The surface that the nanobody covers on its target, a CpXC domain-containing protein from Thermococcus sp. 21S7, is formed mostly by beta strands, together with a short loop and the end of the chain. Every structure and outcome described here comes from computational prediction, and none has been tested in the laboratory.

Target sequence: MSSSFVECKILSIKVPVKCLKCGNTFEVDAWIADEQTTEIKDMGPEVQRIIEYDGECPKCGNHLYFEIYSWEYPPGFLEEIEIDHKEGIDFT

Starting nanobody sequence: EVKLVESGGGLVQPGGSLRLSCAASGSILLMFSGGWYRQTPGKQRDLVADITLFGSTNYGDSVKGRFTISRDNTKNTVYLQMNSLKPEDTAVYYCYGEFLGGETYWGQGTQVTVSS

Backbone model:
Amino acid sequence: MSSSFVECKILSIKVPVKCLKCGNTFEVDAWIADEQTTEIKDMGPEVQRIIEYDGECPKCGNHLYFEIYSWEYPPGFLEEIEIDHKEGIDFT
Amino acid sequence: EVKLVESGGGLVQPGGSLRLSCAASGSILLMFSGGWYRQTPGKQRDLVADITLFGSTNYGDSVKGRFTISRDNTKNTVYLQMNSLKPEDTAVYYCYGEFLGGETYWGQGTQVTVSS
Repeated sequence: MSSSFVECKILSIKVPVKCLKCGNTFEVDAWIADEQTTEIKDMGPEVQRIIEYDGECPKCGNHLYFEIYSWEYPPGFLEEIEIDHKEGIDFT
Repeated sequence: EVKLVESGGGLVQPGGSLRLSCAASGSILLMFSGGWYRQTPGKQRDLVADITLFGSTNYGDSVKGRFTISRDNTKNTVYLQMNSLKPEDTAVYYCYGEFLGGETYWGQGTQVTVSS
């Protein structure tokens, strides 16, 4: 069995954010909390991913949280990106 | 506001290689997908390649096996390695990117000329 998934498995991504309490801007390590095929359509699968972060501002300690949904269809094209929930942050 | 800057185009002989870069500037918004289209005068823009934040890729049929798209997630930069270039690859190459918030941006284009 080939190990071809090593380069295609992204478990975390860097997301630039702004803390709404103190205004500090920095990158967080958000991670892919879920990945599933929601439907198989004419040009292949539609894949939903949930990207999450839960942590604190390194400058002021404010609680930071977000949840982003993405849908990929057809393969290689992001059909939709939705910020489902966020606390304490904004995306710059 | 996001601005996309292409680089790496030029004149090359058939069989040669070029590497294109597309870098986002003006904002630190995360690019969720990006890629390249190309256009010759009098024709429609054709997909060359695109890549998502998650590593999924898609290629135009005429470039499969010769071109490789990649990205550096830490720099919001997309690269196109073009090998085994043919005169038919001569075109203006436009990068594009889709960003958090749903906005899509296009570069101004870079000329690639493959001529003996």

Residues are numbered sequentially along each chain, without an antibody numbering scheme. At the start, the binder's CDR1 lies against target P16, T92 and a nonpolar group including I51, L78 and I81. CDR2 spans the target from I13 and I32 to the loop at G76, while CDR3 reaches target I68, I83 and F91. All swaps are in the binder, and each variant is compared with the incumbent, the best design so far.

## Variant 1: S27G and L53V

Binder S27 in CDR1 has no steady contact with the target, while L53 in CDR2 rests on target I13. With glycine and valine in their places, predicted affinity increases, and the variant becomes the incumbent.

G27 also stays clear of the target, and the shorter V53 still reaches I13. Elsewhere, binder N58 gains a hydrogen bond to the backbone of target P75, while binder F32 and T52 lose target I68 and F77, respectively. The loops may settle a little differently, but neither swap can be credited alone.

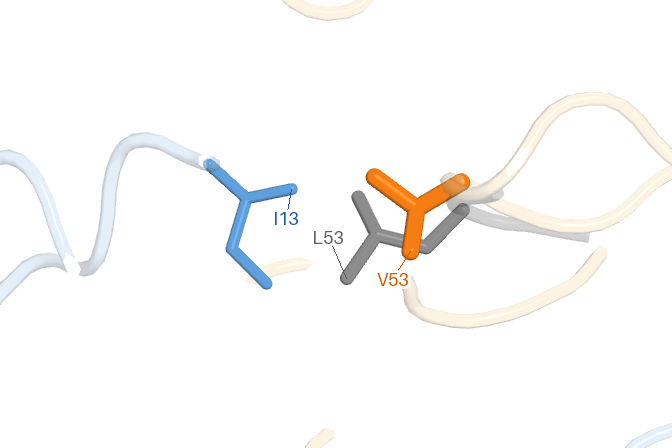
L53V beside target I13, with the old side chain in gray, the new one in orange and the target in blue. The close-ups each come from a single predicted structure, whose polar contacts are dashed; the text goes by what most predictions agree on, which may be fewer bonds.

## Variant 2: T52Y and F99W

In CDR2, T52 lies against target E72 and G76 and hydrogen bonds to E72, while F99 in CDR3 only grazes target I81. Enlarging both is predicted to be very harmful.

No reliable binding arrangement emerges. Tyrosine may be too bulky for the place threonine fills beside the target loop, although F99W could also be responsible.

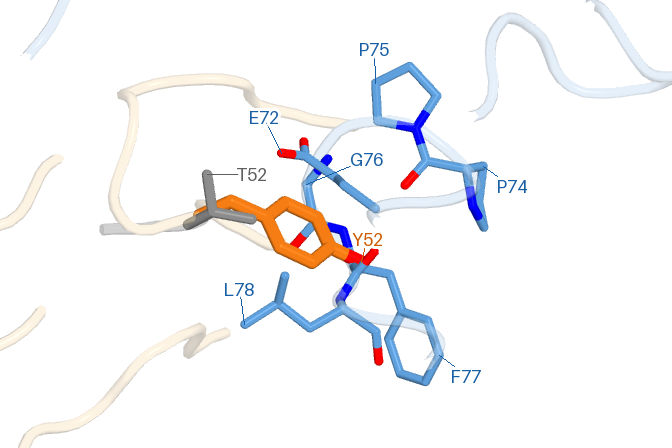
T52Y superimposed on the incumbent's pose, near target E72, G76 and F77.

## Variant 3: S33N

Binder S33 in CDR1 touches target L78, and asparagine offers a longer polar side chain there. Predicted binding is much weaker.

The model cannot place this binder with confidence, so there are no new contacts to explain the loss. Asparagine is unfavorable with these particular neighbors, which need not hold in every setting.

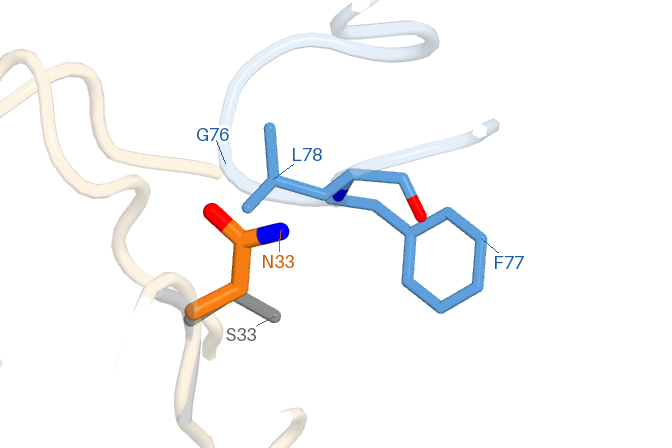
S33N overlaid on the incumbent's pose, beside target G76, F77 and L78.

## Variant 4: L29T and L100R

Two leucines change: L29 in CDR1, which touches target T92, and L100 in CDR3, which sits against target I68 and F91. The variant is a far poorer predicted binder.

Its position on the target is uncertain. Arginine brings a charge to a nonpolar patch, a plausible cause, though the effect of L29T is not separated from it.

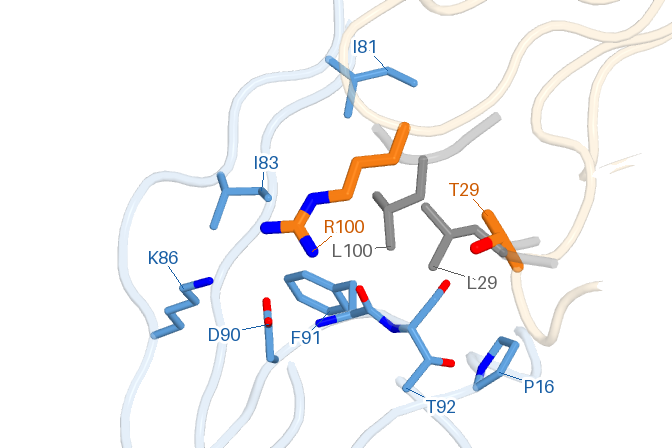
L100R and L29T set onto the incumbent's pose, with target P16, I83, F91 and T92.

## Variant 5: S33T and L100S

Threonine adds a methyl group to binder S33, next to target L78, and serine replaces the leucine that meets target I68 and F91. Predicted affinity decreases sharply.

No dependable complex forms in the model. Serine probably cannot cover the nonpolar surface that leucine does, and branching at position 33 may add a cost of its own.

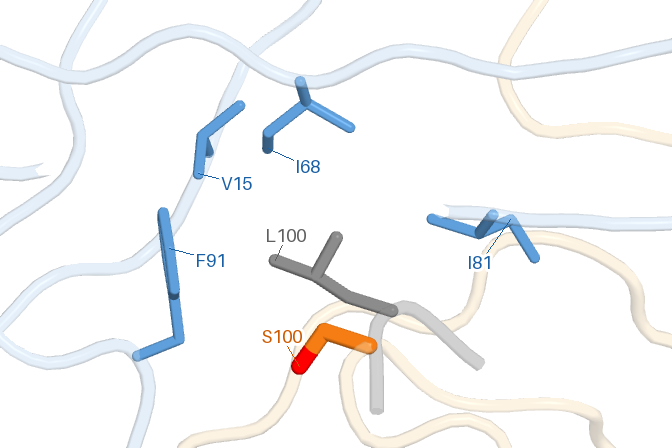
L100S with target V15, I68, I81 and F91.

## Variant 6: S33R and V53I

Binder S33, against target L78, becomes long and charged, while V53, against target I13, grows by one carbon. The pair is predicted to be strongly deleterious.

The binding geometry is left unresolved. Arginine is the more drastic change and may not fit where serine does, but V53I cannot be cleared.

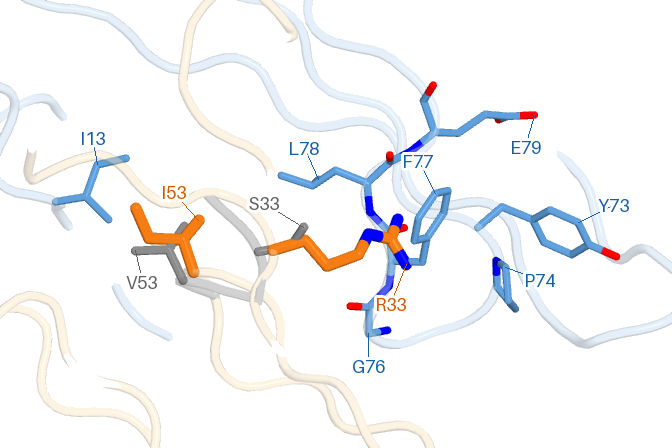
S33R and V53I mapped onto the incumbent's pose, near target I13, F77 and L78.

## Variant 7: L29Q and S33R

Both swaps fall in CDR1, where L29 contacts target T92 and S33 contacts target L78. Predicted binding is far weaker.

Again the model finds no convincing placement. S33R is common to this variant and the previous one, which strengthens the suspicion against it without isolating it.

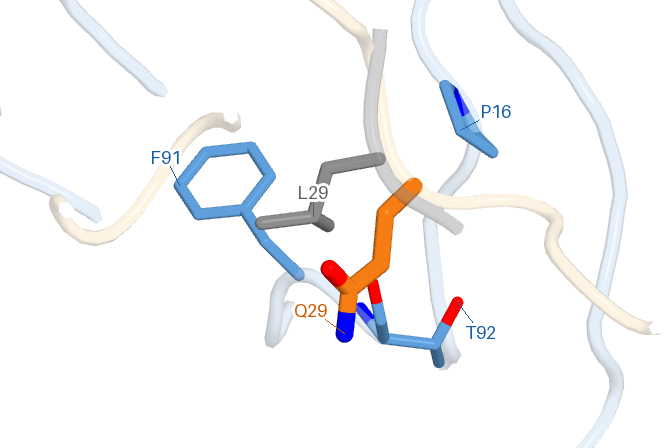
L29Q beside target P16, F91 and T92.

## Variant 8: F54W and L100K

F54 in CDR2 nestles among target I32, R49 and I51, and binder L100 meets target I68 and F91. Introducing tryptophan and lysine makes a much poorer predicted binder.

There is no trustworthy structure to inspect. The larger ring may crowd its site, and lysine puts a charge against nonpolar side chains, so either swap could account for the result.

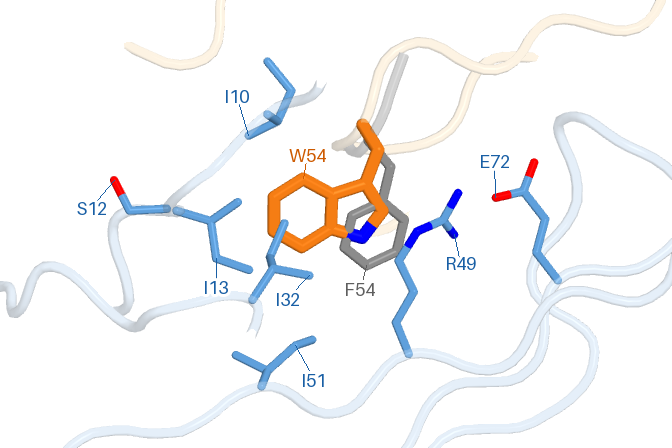
F54W placed on the incumbent's pose, among target I13, I32, R49 and I51.

## Variant 9: N58L

N58 in CDR2 hydrogen bonds to the backbone of target P75, a bond that a leucine side chain cannot make. Predicted affinity increases greatly, and this variant takes over as the incumbent.

L58 lies against target P74 and G76. Binder T52 regains target F77, F54 picks up L78, and E98 picks up I81, while binder F32 and T52 give up target I51 and E72, respectively. A proline ring and a glycine offer a surface that a nonpolar side chain can cover closely. That fit is probably worth more than an exposed hydrogen bond, for which water competes.

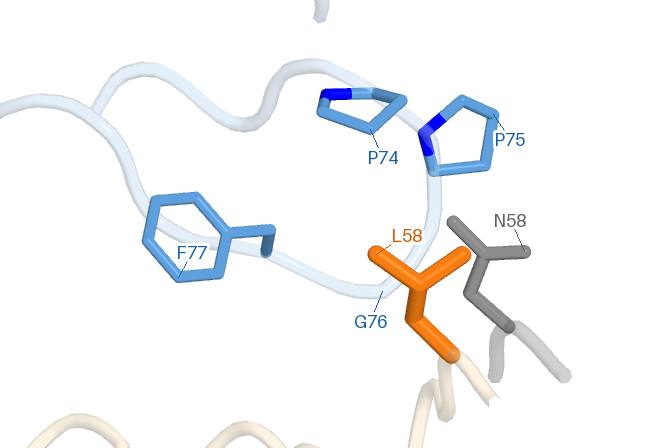
N58L against the target loop of P74, P75, G76 and F77.

## Variant 10: L30I, S33N and F54L

Binder L30 in CDR1 touches target P16, S33 touches L78, and F54 now contacts target I13, I32, R49, I51 and L78. Together the swaps are predicted to be very harmful.

The complex cannot be modelled with confidence. Leucine may underfill the site of the aromatic ring, but S33N has already been costly alone, and the part played by L30I is unknown.

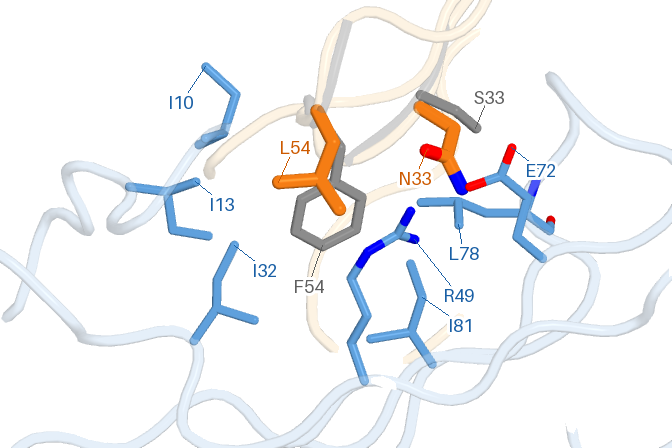
F54L and S33N superimposed on the incumbent's pose, with target I13, I32, R49 and L78.

## Variant 11: L29R, S33N and F54Y

Binder L29 now only brushes target P16 and T92, S33 rests on target L78, and F54 sits in the site lined by target I13, I32, R49, I51 and L78. With all three swapped, predicted binding is stronger, and the variant is the new incumbent.

Each new residue makes a hydrogen bond. R29 lies along target T92 and bonds to its backbone. N33 contacts target F77 and L78 and bonds to the backbone of L78. Y54 keeps the ring's contacts except I13 and bonds to target S70. Binder L30 also gains target V15, while F32 loses I13 and E98 loses I81.

Tyrosine plausibly suits its site by retaining the ring and adding a hydroxyl near a polar partner, though no swap is isolated. S33N appeared in two much poorer predicted binders, so its effect seems to depend on the accompanying residues.

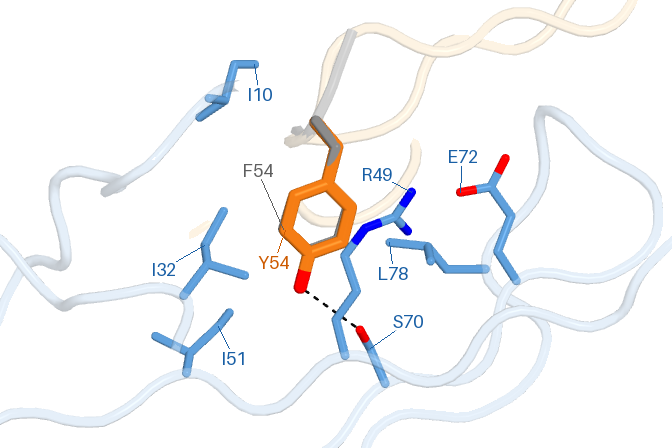
F54Y surrounded by target I32, R49, I51, S70 and L78.

## Variant 12: F32L and L100I

F32 in CDR1 covers target I51, L78 and I81, and binder L100 covers target I68, I83 and F91. Replacing them with leucine and isoleucine is predicted to be neutral, and the incumbent stays.

L32 keeps target L78 and I81 but loses I51, and I100 keeps I83 and F91 but loses I68. Both sites appear to accept a modest change of shape when the side chain remains nonpolar.

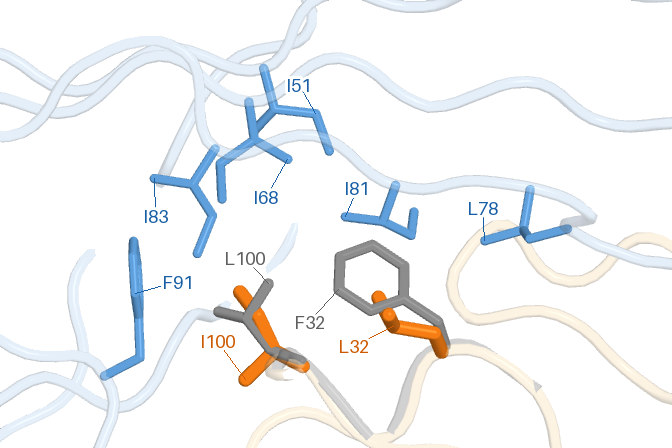
L100I and F32L with target I51, I68, L78, I81, I83 and F91.

## Variant 13: L30Y, V53I and L58I

Binder L30 touches target V15, V53 touches I13, and L58 covers target P74 and G76. After these swaps, predicted affinity decreases steeply.

Y30 contacts target K14 instead of V15, I53 stays on I13, and I58 retains only G76. A hydrogen bond from the backbone of binder I28 to target T92 also disappears. Lost cover on P74 and a disturbed CDR1 are both plausible causes.

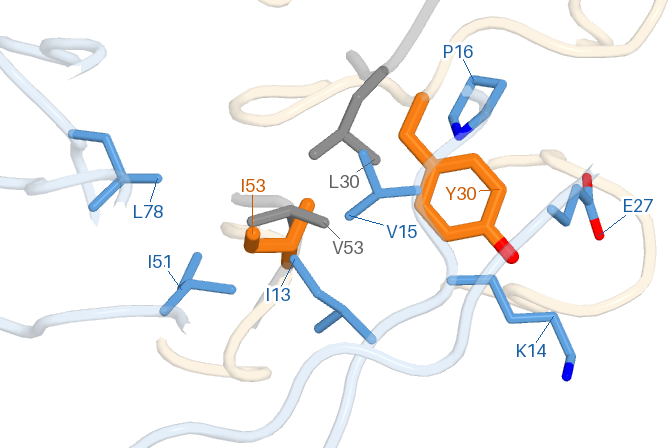
L30Y and V53I near target I13, K14, V15 and P16.

## Variant 14: L100Y

Tyrosine replaces the CDR3 leucine that lies on target I68, I83 and F91. This single swap is predicted to be strongly deleterious.

Y100 makes no lasting contact with the target. Binder Y54 gains target I13, but CDR1 loosens: I28 loses its bond to target T92, R29 no longer lies along T92, and L30 leaves V15. The patch probably cannot accommodate a large ring with a polar tip, and the disturbance spreads beyond CDR3.

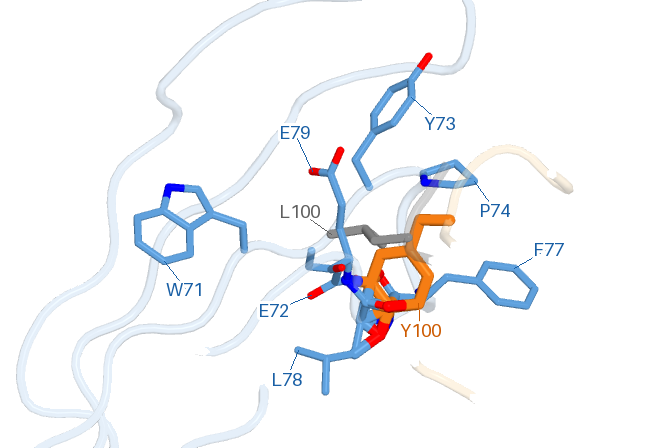
L100Y with the earlier binder overlaid on the new pose, near target W71, Y73, F77 and L78.

## Variant 15: D50T, Y54H and L100R

D50 in CDR2 touches target F77. Binder Y54 fills the site at target I32, R49, I51 and L78 and bonds to S70, while L100 rests on target I68, I83 and F91. The variant is a far poorer predicted binder.

No credible arrangement is found. Histidine is shorter and less hydrophobic than tyrosine, and arginine again brings charge to the CDR3 contact. The blame cannot be divided among the three swaps.

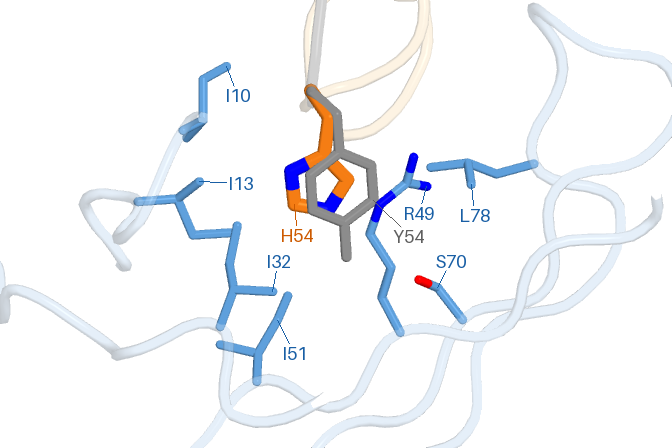
Y54H overlaid on the incumbent's pose, among target I32, R49, I51, S70 and L78.

## Variant 16: T57E and L58I

In CDR2, T57 skims target P75 and G76, and its neighbor L58 lies on P74 and G76. With glutamate and isoleucine here, predicted binding is much weaker.

E57 only grazes G76, I58 loses P74, and the bond between binder I28 and target T92 is gone. Both variants containing L58I lose these last two interactions. Isoleucine branches closer to the backbone than leucine and may fit the proline less well, although the new charge could contribute.

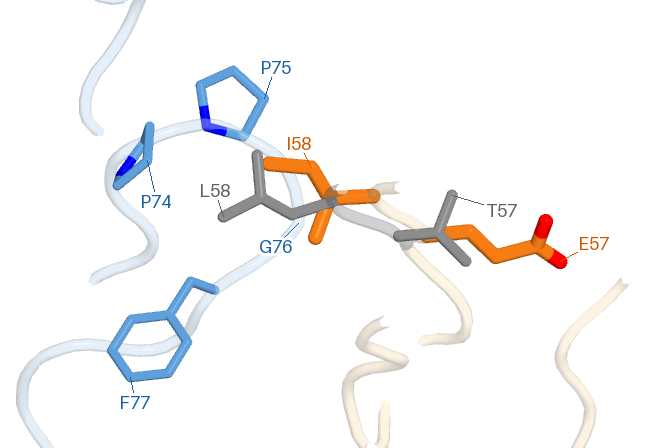
L58I and T57E beside target P74, P75, G76 and F77.

## Variant 17: R29S

Binder R29 runs along target T92 and hydrogen bonds to its backbone. Shortening it to serine is predicted to be harmless but brings no gain, so the incumbent is kept.

S29 makes only a glancing contact with target P16. Binder I28 loses its bond to T92, and L30 loses target V15. These peripheral contacts seem dispensable, which suggests that losing them is not the main trouble in variants 13, 14 and 16.

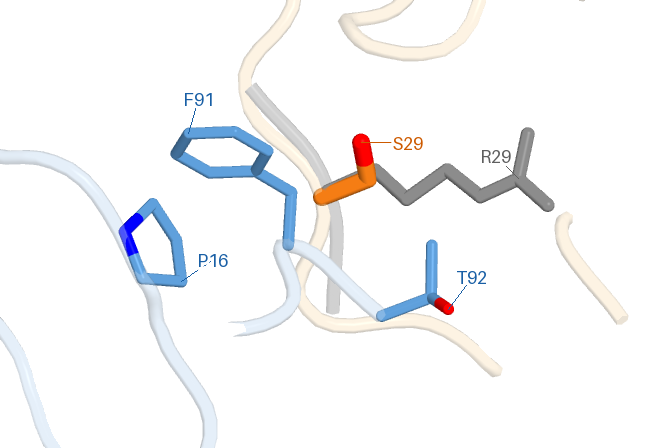
R29S near target P16, F91 and T92.

## Variant 18: N33T and Y54V

Binder N33 touches target F77 and L78 and bonds to the L78 backbone. Y54 contacts target I32, R49, I51 and L78 and bonds to S70. When both are shortened, predicted affinity decreases greatly.

The model gives no reliable placement. Valine has neither the ring nor the hydroxyl, and threonine may not reach the target backbone, so two neighboring anchors are probably weakened at once.

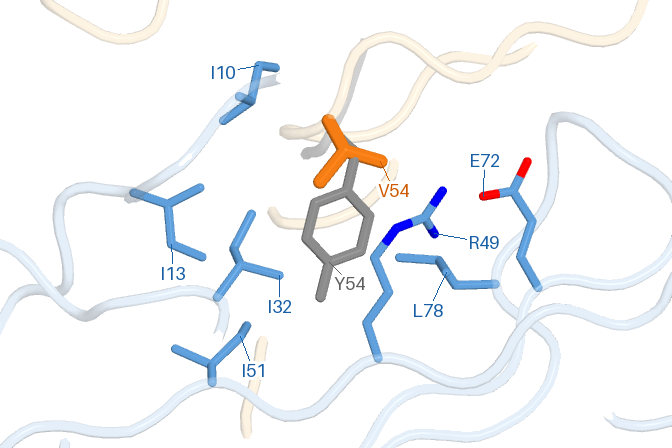
Y54V set onto the incumbent's pose, with target I32, R49, I51 and L78.

## Variant 19: Y54W and L100F

Larger side chains replace binder Y54, which sits among target I32, R49, I51 and L78 and bonds to S70, and binder L100, which meets target I68, I83 and F91. The combination is predicted to be very harmful.

W54 adds target I13 but loses the S70 bond, while F100 keeps leucine's partners and adds I81. Touching more residues does not ensure a better fit. The missing bond or crowding by either ring may be responsible, but the contacts do not settle which.

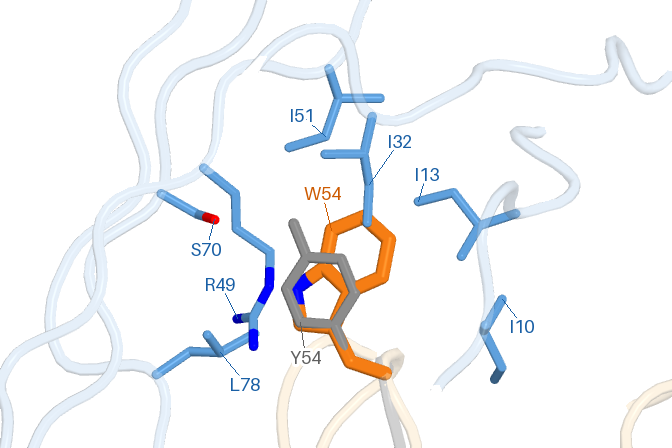
Y54W among target I13, I32, R49, I51, S70 and L78.

## What the target favors

The best design is variant 11, which carries S27G, L29R, S33N, L53V, F54Y and N58L. It is a far better predicted binder than the starting nanobody, and its interface is modelled with confidence.

Best design sequence: EVKLVESGGGLVQPGGSLRLSCAASGGIRLMFNGGWYRQTPGKQRDLVADITVYGSTLYGDSVKGRFTISRDNTKNTVYLQMNSLKPEDTAVYYCYGEFLGGETYWGQGTQVTVSS

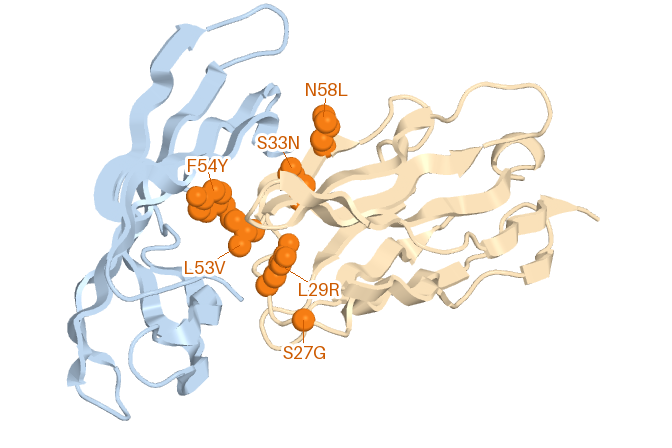
The whole complex, with the target in pale blue, the binder in pale orange and side chains that differ from the start as orange spheres.

The predictions favor well-fitted nonpolar contacts supported by a few hydrogen bonds. The clearest gain comes from leucine at binder position 58, covering target P74 and G76. Position 100 favors leucine or isoleucine against the patch at target I83 and F91. Tyrosine there is deleterious by itself, and charged residues, serine and phenylalanine appear only in much poorer predicted binders.

At binder position 54, the predictions favor a six-membered aromatic ring among target I32, R49, I51 and L78, with tyrosine also reaching S70. Position 32 accepts phenylalanine or leucine over target L78 and I81. Asparagine at position 33 can bond to the backbone of target L78, but it is favorable or tolerated only alongside L58, R29 and Y54 in these variants. The best design also keeps compact T52 beside the target loop, V53 on target I13 and the bond from S56 to target E72, while position 29 at the rim accepts either arginine or serine.

The predictions argue against charge or extra bulk at binder position 100. More tentatively, because these swaps always come with others, they disfavor tryptophan or smaller residues at 54, isoleucine at 58, tyrosine at 52, and arginine or threonine at 33.